Scientist: The target is ClpL, an ATP-dependent protease's ATP-binding subunit from Lactobacillaceae, possibly just one domain of it. The binder is a nanobody, numbered sequentially along its chain.

Target: MEFSHLTKQDLSQIVDLLLADVQKTLAKKSIKLEVTKAAKDWLMEQGYDEAMGARPLRRVIEQQIRDKVTDFYLDHLDVKNLKADLVDGEIVISAA

Starting nanobody: EVQLVESGGGLVQAGGSLRLSCVASGIGANLLYVAWYRQPPGNERDWVATIAVVSINYADSVKGRFTVSRDNAKNTLYLQMNSLEPEDTATYYCWDELDDIWGQGTLVTVSS

Computed backbone of the complex, before any changes:
């Protein structure tokens, strides 16, 4: 099994496509999510492992973006413009 | 649940060609980071080719003879195999590296 065939450019574009799917789902609920460059870079780092390749990536995005946005939304039902940013080493959801 | 199904294998004479297909199905199915592997009889699986969003890479043993391509509208990965030799005899698998899902494989037998 060879993991050396996934470039950083490929990983970046995979992350963009996976985040776009999340953003499309949220848009159906009239929620707009901005993901900062710092947050994206962090997701790329957490979602890639030399032993497992990019296999953790979907789980990382589910846990760090989808789940956190859901928790924020349930506590702030009137906020429709959200931001995911890297704050002190973790992904934080806030009002954009 | 995502499933991968290979097809197109069969018996072919040396010098011939085959095109293998790998169809992804199920909720969330996509082919963003996918590879072809092959397992010759009695041997381990060998990497053949990988296709990601930007890059395509081939094992040295198949460069110039095999071509991988993807049809996103059909969620299908193809492996066009030309100039086949008996050494290409193997069960060919597709592997979604992102989701760690393997197909069941399709047998290719190349006779001399």
């Amino acid at each position: 099994m060879e993991f050396s065939h996934l470039t950083k450019q490929d990983l970046s574009q995979i992350v963009d496509l996976l985040l776009a799917d999340v953003q499309k789902t949220l848009a159906k609920k009239s929620i707009k999510l901005e993901v900062t460059k710092a947050a994206k870079d962090w997701l790329m780092e957490q979602g890639y492992d030399e032993a497992m390749g990019a296999r953790p990536l979907r789980r990382v995005i589910e846990q760090q973006i989808r789940d956190k946005v859901t928790d924020f939304y349930l506590d702030h039902l009137d906020v429709k413009n959200l931001k995911a940013d890297l704050v002190d080493g973790e992904i934080v959801i806030s009002a954009a | 649940e995502v499933q991968l199904v290979e097809s197109g294998g069969g018996l072919v004479q040396a010098g011939g060609s085959l095109r293998l297909s790998c169809v992804a199905s199920g909720i969330g199915a996509n082919l963003l980071y996918v590879a072809w592997y092959r397992q010759p009889p009695g041997n381990e699986r060998d990497w053949v080719a990988t296709i990601a969003v930007v890059s395509i890479n081939y094992a040295d043993s198949v460069k110039g003879r095999f071509t991988v391509s993807r049809d996103n509208a059909k969620n299908t990965l193809y492996l066009q195999m030309n100039s086949l030799e008996p050494e290409d005899t193997a069960t060919y698998y597709c592997w979604d590296e992102l989701d760690d899902i393997w197909g069941q494989g399709t047998l290719v037998t190349v006779s001399s």

Where is the site?

Colleague: It spans the target's N-terminal loop, the helix from Asp10 to Asp21, and a loop and helix from Met52 to Arg58. All structures and binding changes here come from computation, not measurement.

Scientist: The first step is V53A, in CDR2. What happens?

Colleague: Predicted binding is unchanged, so the starting design remains the running best. Valine rests on the target's Gln13 and Ile14, alanine on Asp10 and Gln13, apparently an even trade.

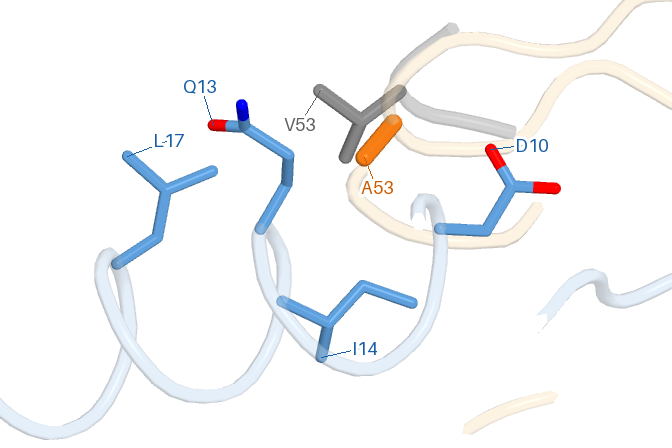
V53A near target Asp10, Gln13 and Ile14, with the old side chain gray, the new one orange and target residues blue. Each close-up shows one of several predicted models, with close polar atoms joined by dashes; the discussion ignores those that don't recur across predictions.

Scientist: And N57R, also in CDR2?

Colleague: It scores below the running best. Asparagine lies against the target's His5. Arginine may be too long here, but the variant cannot be placed reliably.

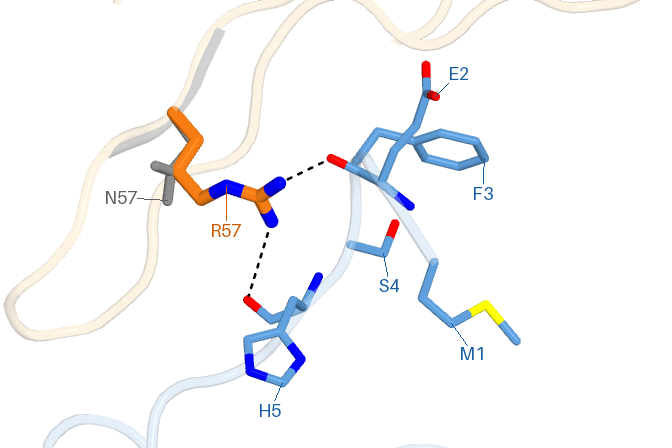
N57R beside the target's Met1 to His5.

Scientist: What about L32G, in CDR1?

Colleague: Predicted binding is sharply reduced. Leucine covers the target's hydrophobic Ile14, Leu17 and Leu18. The new pose is uncertain, but glycine has no side chain to cover them.

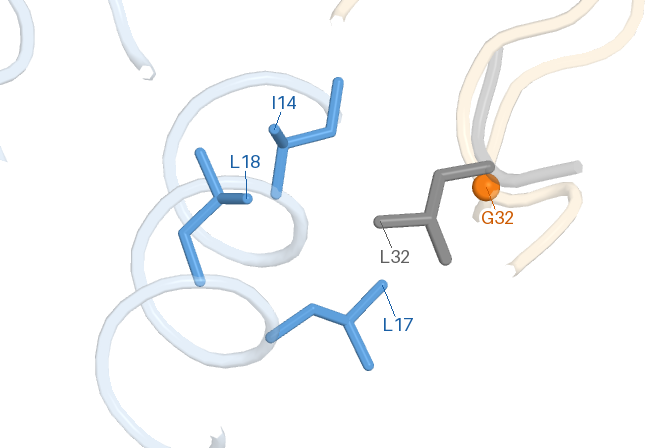
L32G with target Ile14, Leu17 and Leu18.

Scientist: Next is L32Y+Y33L, both in CDR1.

Colleague: Predicted binding is improved, making this the running best. Tyr32 keeps the target's Leu17 and Leu18 covered and adds a hydrogen bond to Asp21. Leu33 meets target Leu6, as tyrosine does, and also Ile14. This step cannot divide the credit.

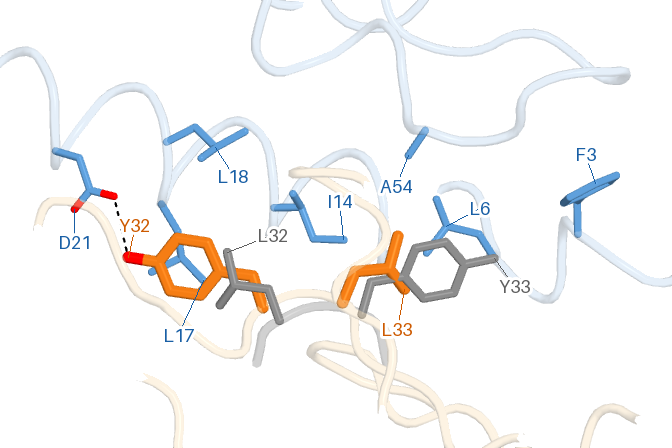
L32Y+Y33L among target Leu6, Ile14, Leu17, Leu18 and Asp21.

Scientist: How does Y32R+E97Y fare?

Colleague: It scores far below the running best, with no dependable pose. It replaces both the ring against the target's leucines and CDR3's Glu97, which hydrogen-bonds to the backbone of target Ala54. Either loss could matter.

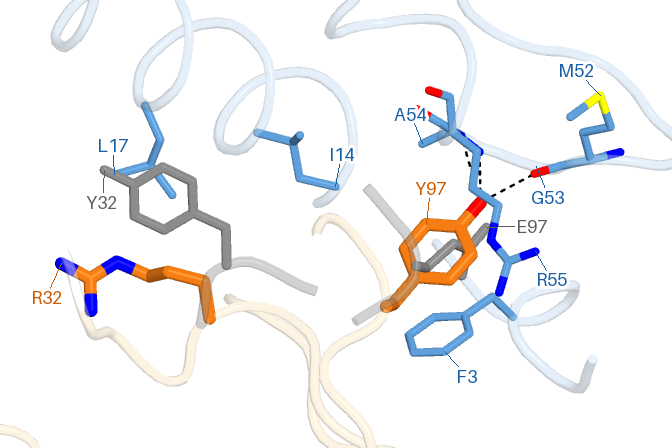
Y32R+E97Y with target Ile14, Leu17, Ala54 and Arg55.

Scientist: Then V54P, in CDR2?

Colleague: This scores above the running best and replaces it. Valine touches the target's Gln9 and Gln13 and makes a backbone hydrogen bond to Asp10; proline keeps only Gln13. Those contacts don't explain the gain, though proline may stiffen the loop in a useful shape.

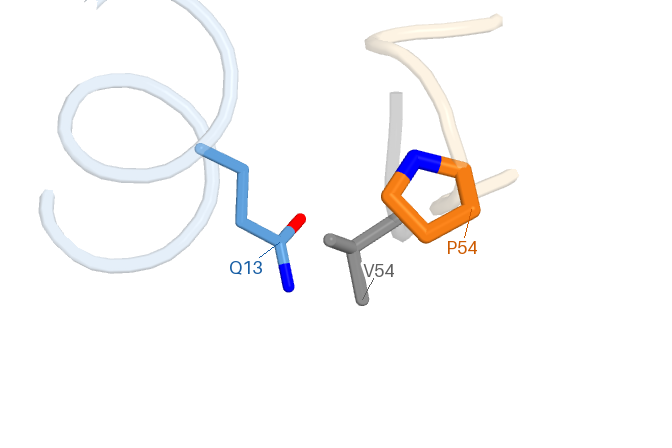
V54P beside target Gln13, with the old binder laid onto the new pose.

Scientist: What does N30Q+Y32L do in CDR1?

Colleague: Predicted binding is reduced. Gln30 hydrogen-bonds to the target's Asp21, which asparagine only grazes. But Leu32 loses tyrosine's bond to that aspartate and merely brushes the hydrophobic patch, which may outweigh the addition.

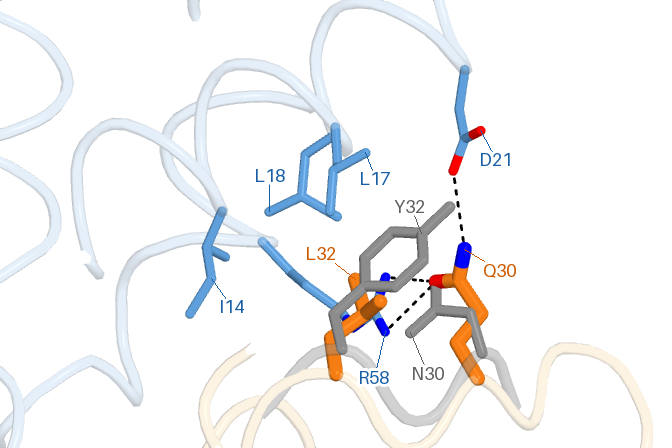
N30Q+Y32L near target Leu17, Leu18 and Asp21.

Scientist: And N57H?

Colleague: Predicted binding is improved, and the edit joins the running best. Asparagine hardly reaches the target's Asp10, whereas histidine leans against it and forms a hydrogen bond. A compact polar ring seems to suit this spot better than arginine's long chain.

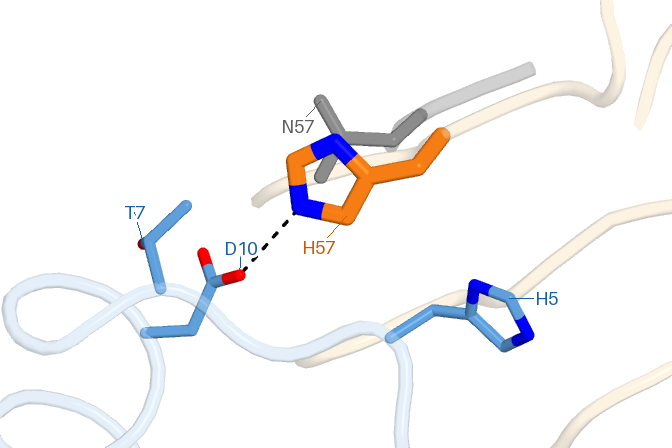
N57H with target His5, Thr7 and Asp10.

Scientist: In CDR3, what comes of E97Y+D99E?

Colleague: The pair scores far below the running best. Glu99 retains aspartate's salt bridge to the target's Arg58. Tyr97 settles against target Phe3, giving up glutamate's hydrogen bonds to Ser4 and the Ala54 backbone. That looks the likelier cause, though the edits aren't separated.

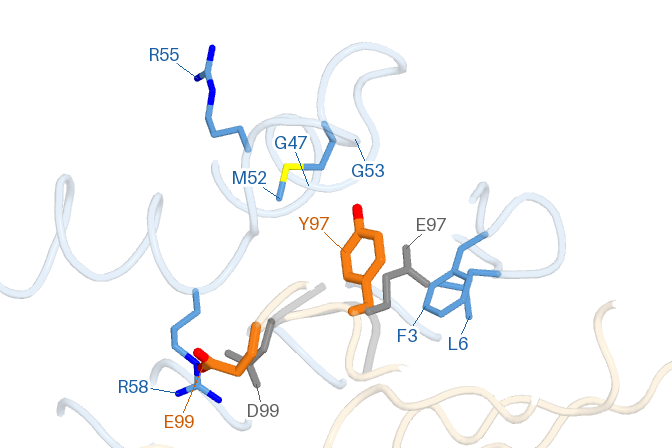
E97Y+D99E near target Phe3, Arg55 and Arg58.

Scientist: The next step is S55T+E97K.

Colleague: Predicted binding is reduced. In CDR2, Thr55 hydrogen-bonds to the target's Gln13 instead of serine's partner, Asp10. Lys97 loses glutamate's bonds and only skims target Arg55. Both shifts could contribute.

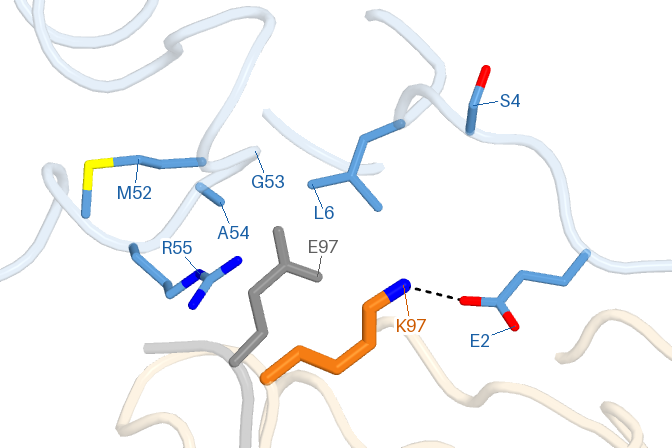
The E97K edit with target Ser4, Ala54 and Arg55.

Scientist: What about Y32L alone?

Colleague: It scores below the running best. Leucine still meets the target's Leu17 and Leu18 but loses Asp21, suggesting that tyrosine's reach and hydroxyl add something to the hydrophobic contact.

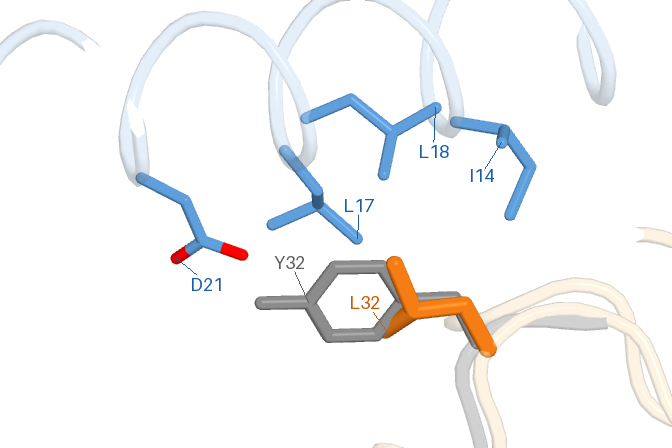
Y32L facing target Leu17, Leu18 and Asp21.

Scientist: And Y32T?

Colleague: Predicted binding is greatly reduced. Threonine contacts only the target's Ile14. It has a hydroxyl, but seems too short to reach Asp21 or cover the leucines.

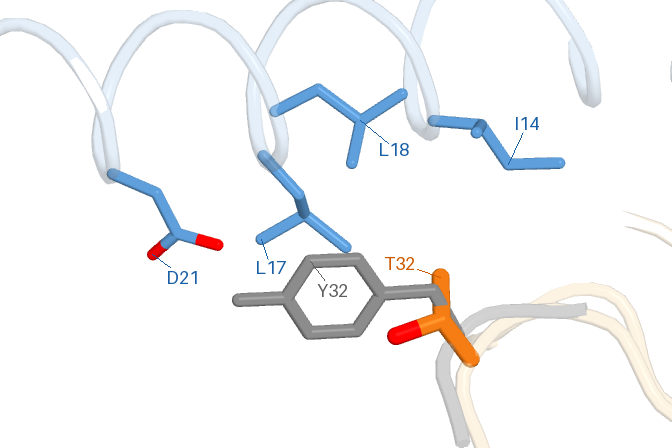
Y32T with target Ile14, Leu17, Leu18 and Asp21.

Scientist: Y32S, then?

Colleague: That also scores far below the running best. Serine makes only glancing contact with the target's Ile14 and Leu17. Together with glycine and threonine, it suggests this position needs bulk.

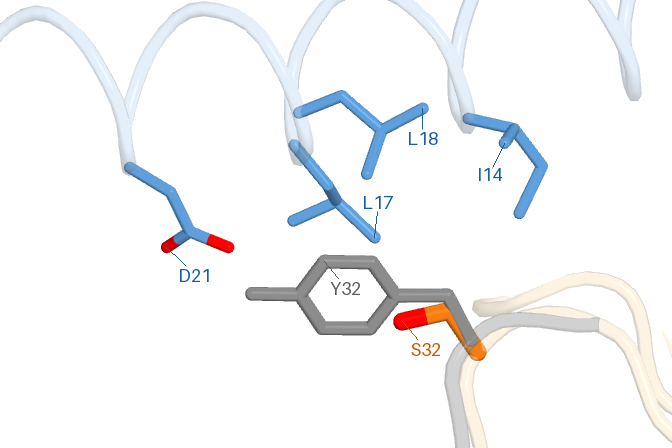
Y32S beside target Ile14, Leu17, Leu18 and Asp21.

Scientist: What happens with L33Y?

Colleague: Predicted binding is strongly reduced. Tyrosine keeps the target's Leu6, adds Ile14 and Ala54, and hydrogen-bonds to the Ser4 backbone. However, the binder's Tyr37 loses its bond to target Phe3, and His57 no longer leans on Asp10. The larger ring may push the surrounding interface out of place.

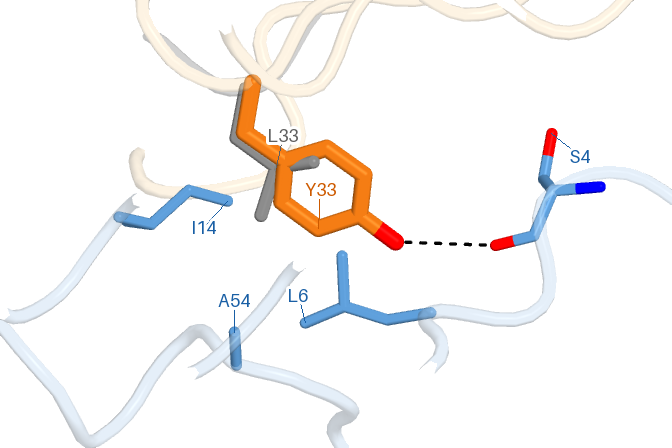
L33Y among target Ser4, Leu6, Ile14 and Ala54.

Scientist: How about Y32S+E97L?

Colleague: It scores far below the running best, and its pose is unreliable. Serine alone is already costly, so the effect of leucine, whose side chain cannot make Glu97's hydrogen bonds, stays unknown.

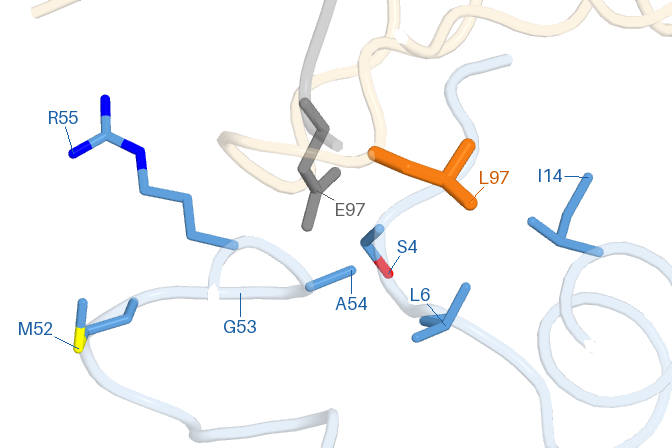
The E97L edit near target Ser4, Ala54 and Arg55.

Scientist: And A52Q+D100L, in CDR2 and CDR3?

Colleague: Predicted binding is greatly reduced. Ala52 sits against the target's Asp10, where glutamine might crowd, and leucine cannot replace Asp100's salt bridge to target Arg55. Without a trustworthy pose, both explanations are guesses.

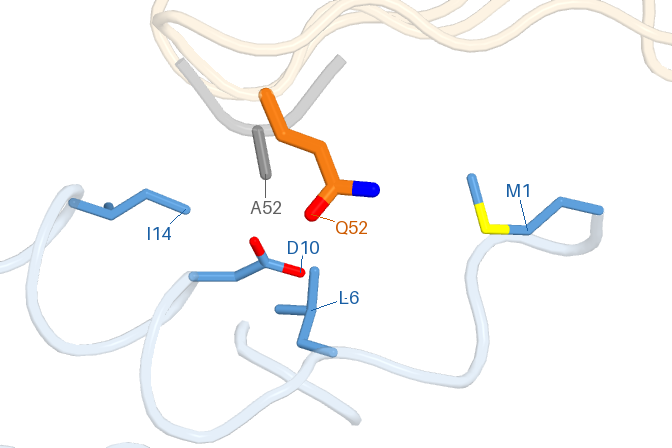
The A52Q edit with target Leu6, Asp10 and Ile14.

Scientist: What does E97K do by itself?

Colleague: It scores far below the running best. Lysine forms a salt bridge with the target's Glu2 but abandons Ser4 and Ala54, so glutamate's hydrogen bonds appear more valuable. The contacts don't clearly explain why the drop is milder alongside S55T.

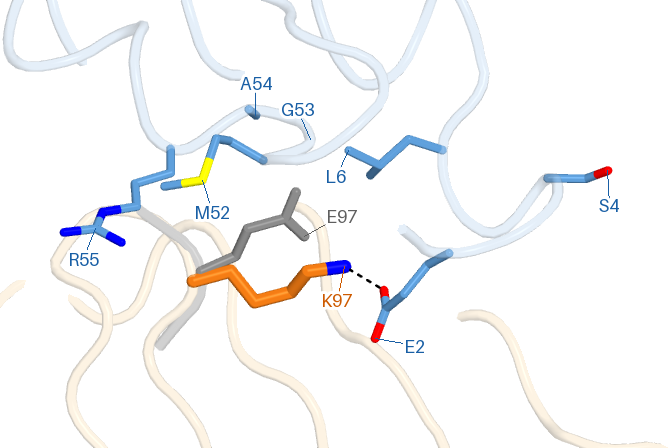
E97K near target Glu2, Ser4 and Ala54.

Scientist: Next door in CDR3, L98V?

Colleague: Predicted binding is reduced. Leucine nestles among the target's Ile14, Leu18 and Leu57, while valine contacts Arg58 instead, probably being too short for that hydrophobic cluster.

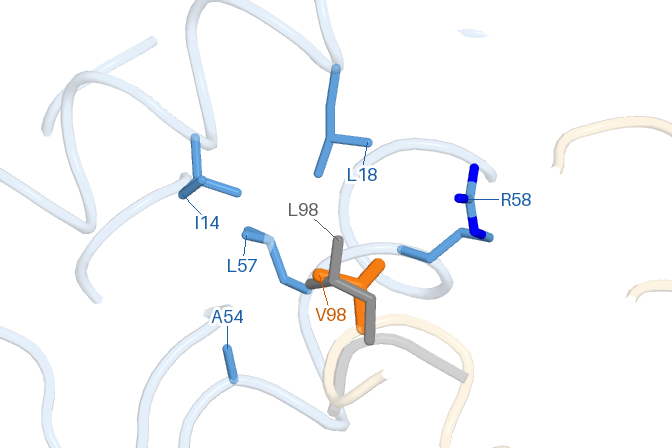
L98V with target Ile14, Leu18, Leu57 and Arg58.

Scientist: And P54G?

Colleague: It scores far below the running best. Glycine trades proline's contact with the target's Gln13 for a backbone hydrogen bond to it, and the binder's His57 no longer rests on Asp10. Flexible glycine faring poorly fits the idea that this loop benefits from stiffness.

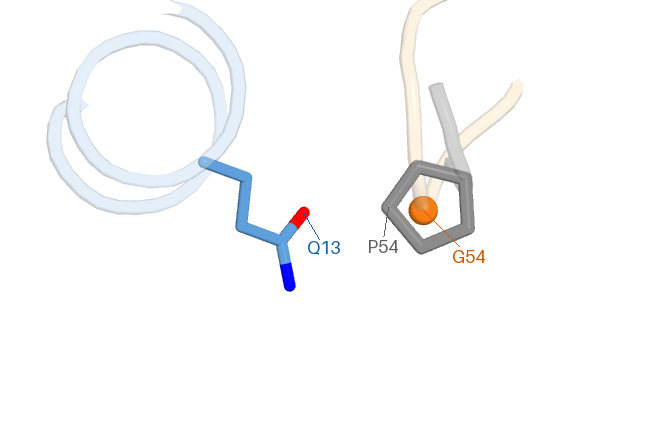
P54G beside target Gln13.

Scientist: Which design is best overall?

Colleague: The one carrying L32Y+Y33L+V54P+N57H. It scores far above the start, with a confidently predicted interface.

Final nanobody: EVQLVESGGGLVQAGGSLRLSCVASGIGANLYLVAWYRQPPGNERDWVATIAVPSIHYADSVKGRFTVSRDNAKNTLYLQMNSLEPEDTATYYCWDELDDIWGQGTLVTVSS

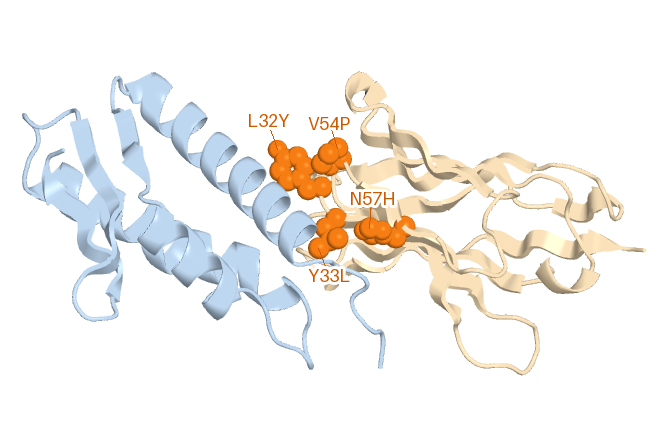
The final complex, with the target pale blue, the binder pale orange and side chains that differ from the start as orange spheres.

Scientist: So what does this target want from a binder?

Colleague: The predictions favor hydrophobic cover with well-placed polar groups around it. In CDR1, that means Tyr32 spanning the target's Leu17, Leu18 and Asp21, and Leu33 against its Leu6. In CDR2, they favor rigid Pro54 by target Gln13 and His57 bonding to Asp10. In CDR3, they favor Glu97 bonding to target Ser4 and Ala54, and Leu98 filling the hydrophobic cluster.

The binder's Asp99 and Asp100 pair with target Arg58 and Arg55, its Ser55 bonds to Asp10, and framework aromatics meet the target's N-terminal loop, though no step isolates their value.

The predictions disfavor small side chains at binder position 32, tyrosine at 33, glycine at 54, arginine at 57, lysine at 97 and valine at 98. They also warn against gaining a new contact at the cost of the surrounding ones.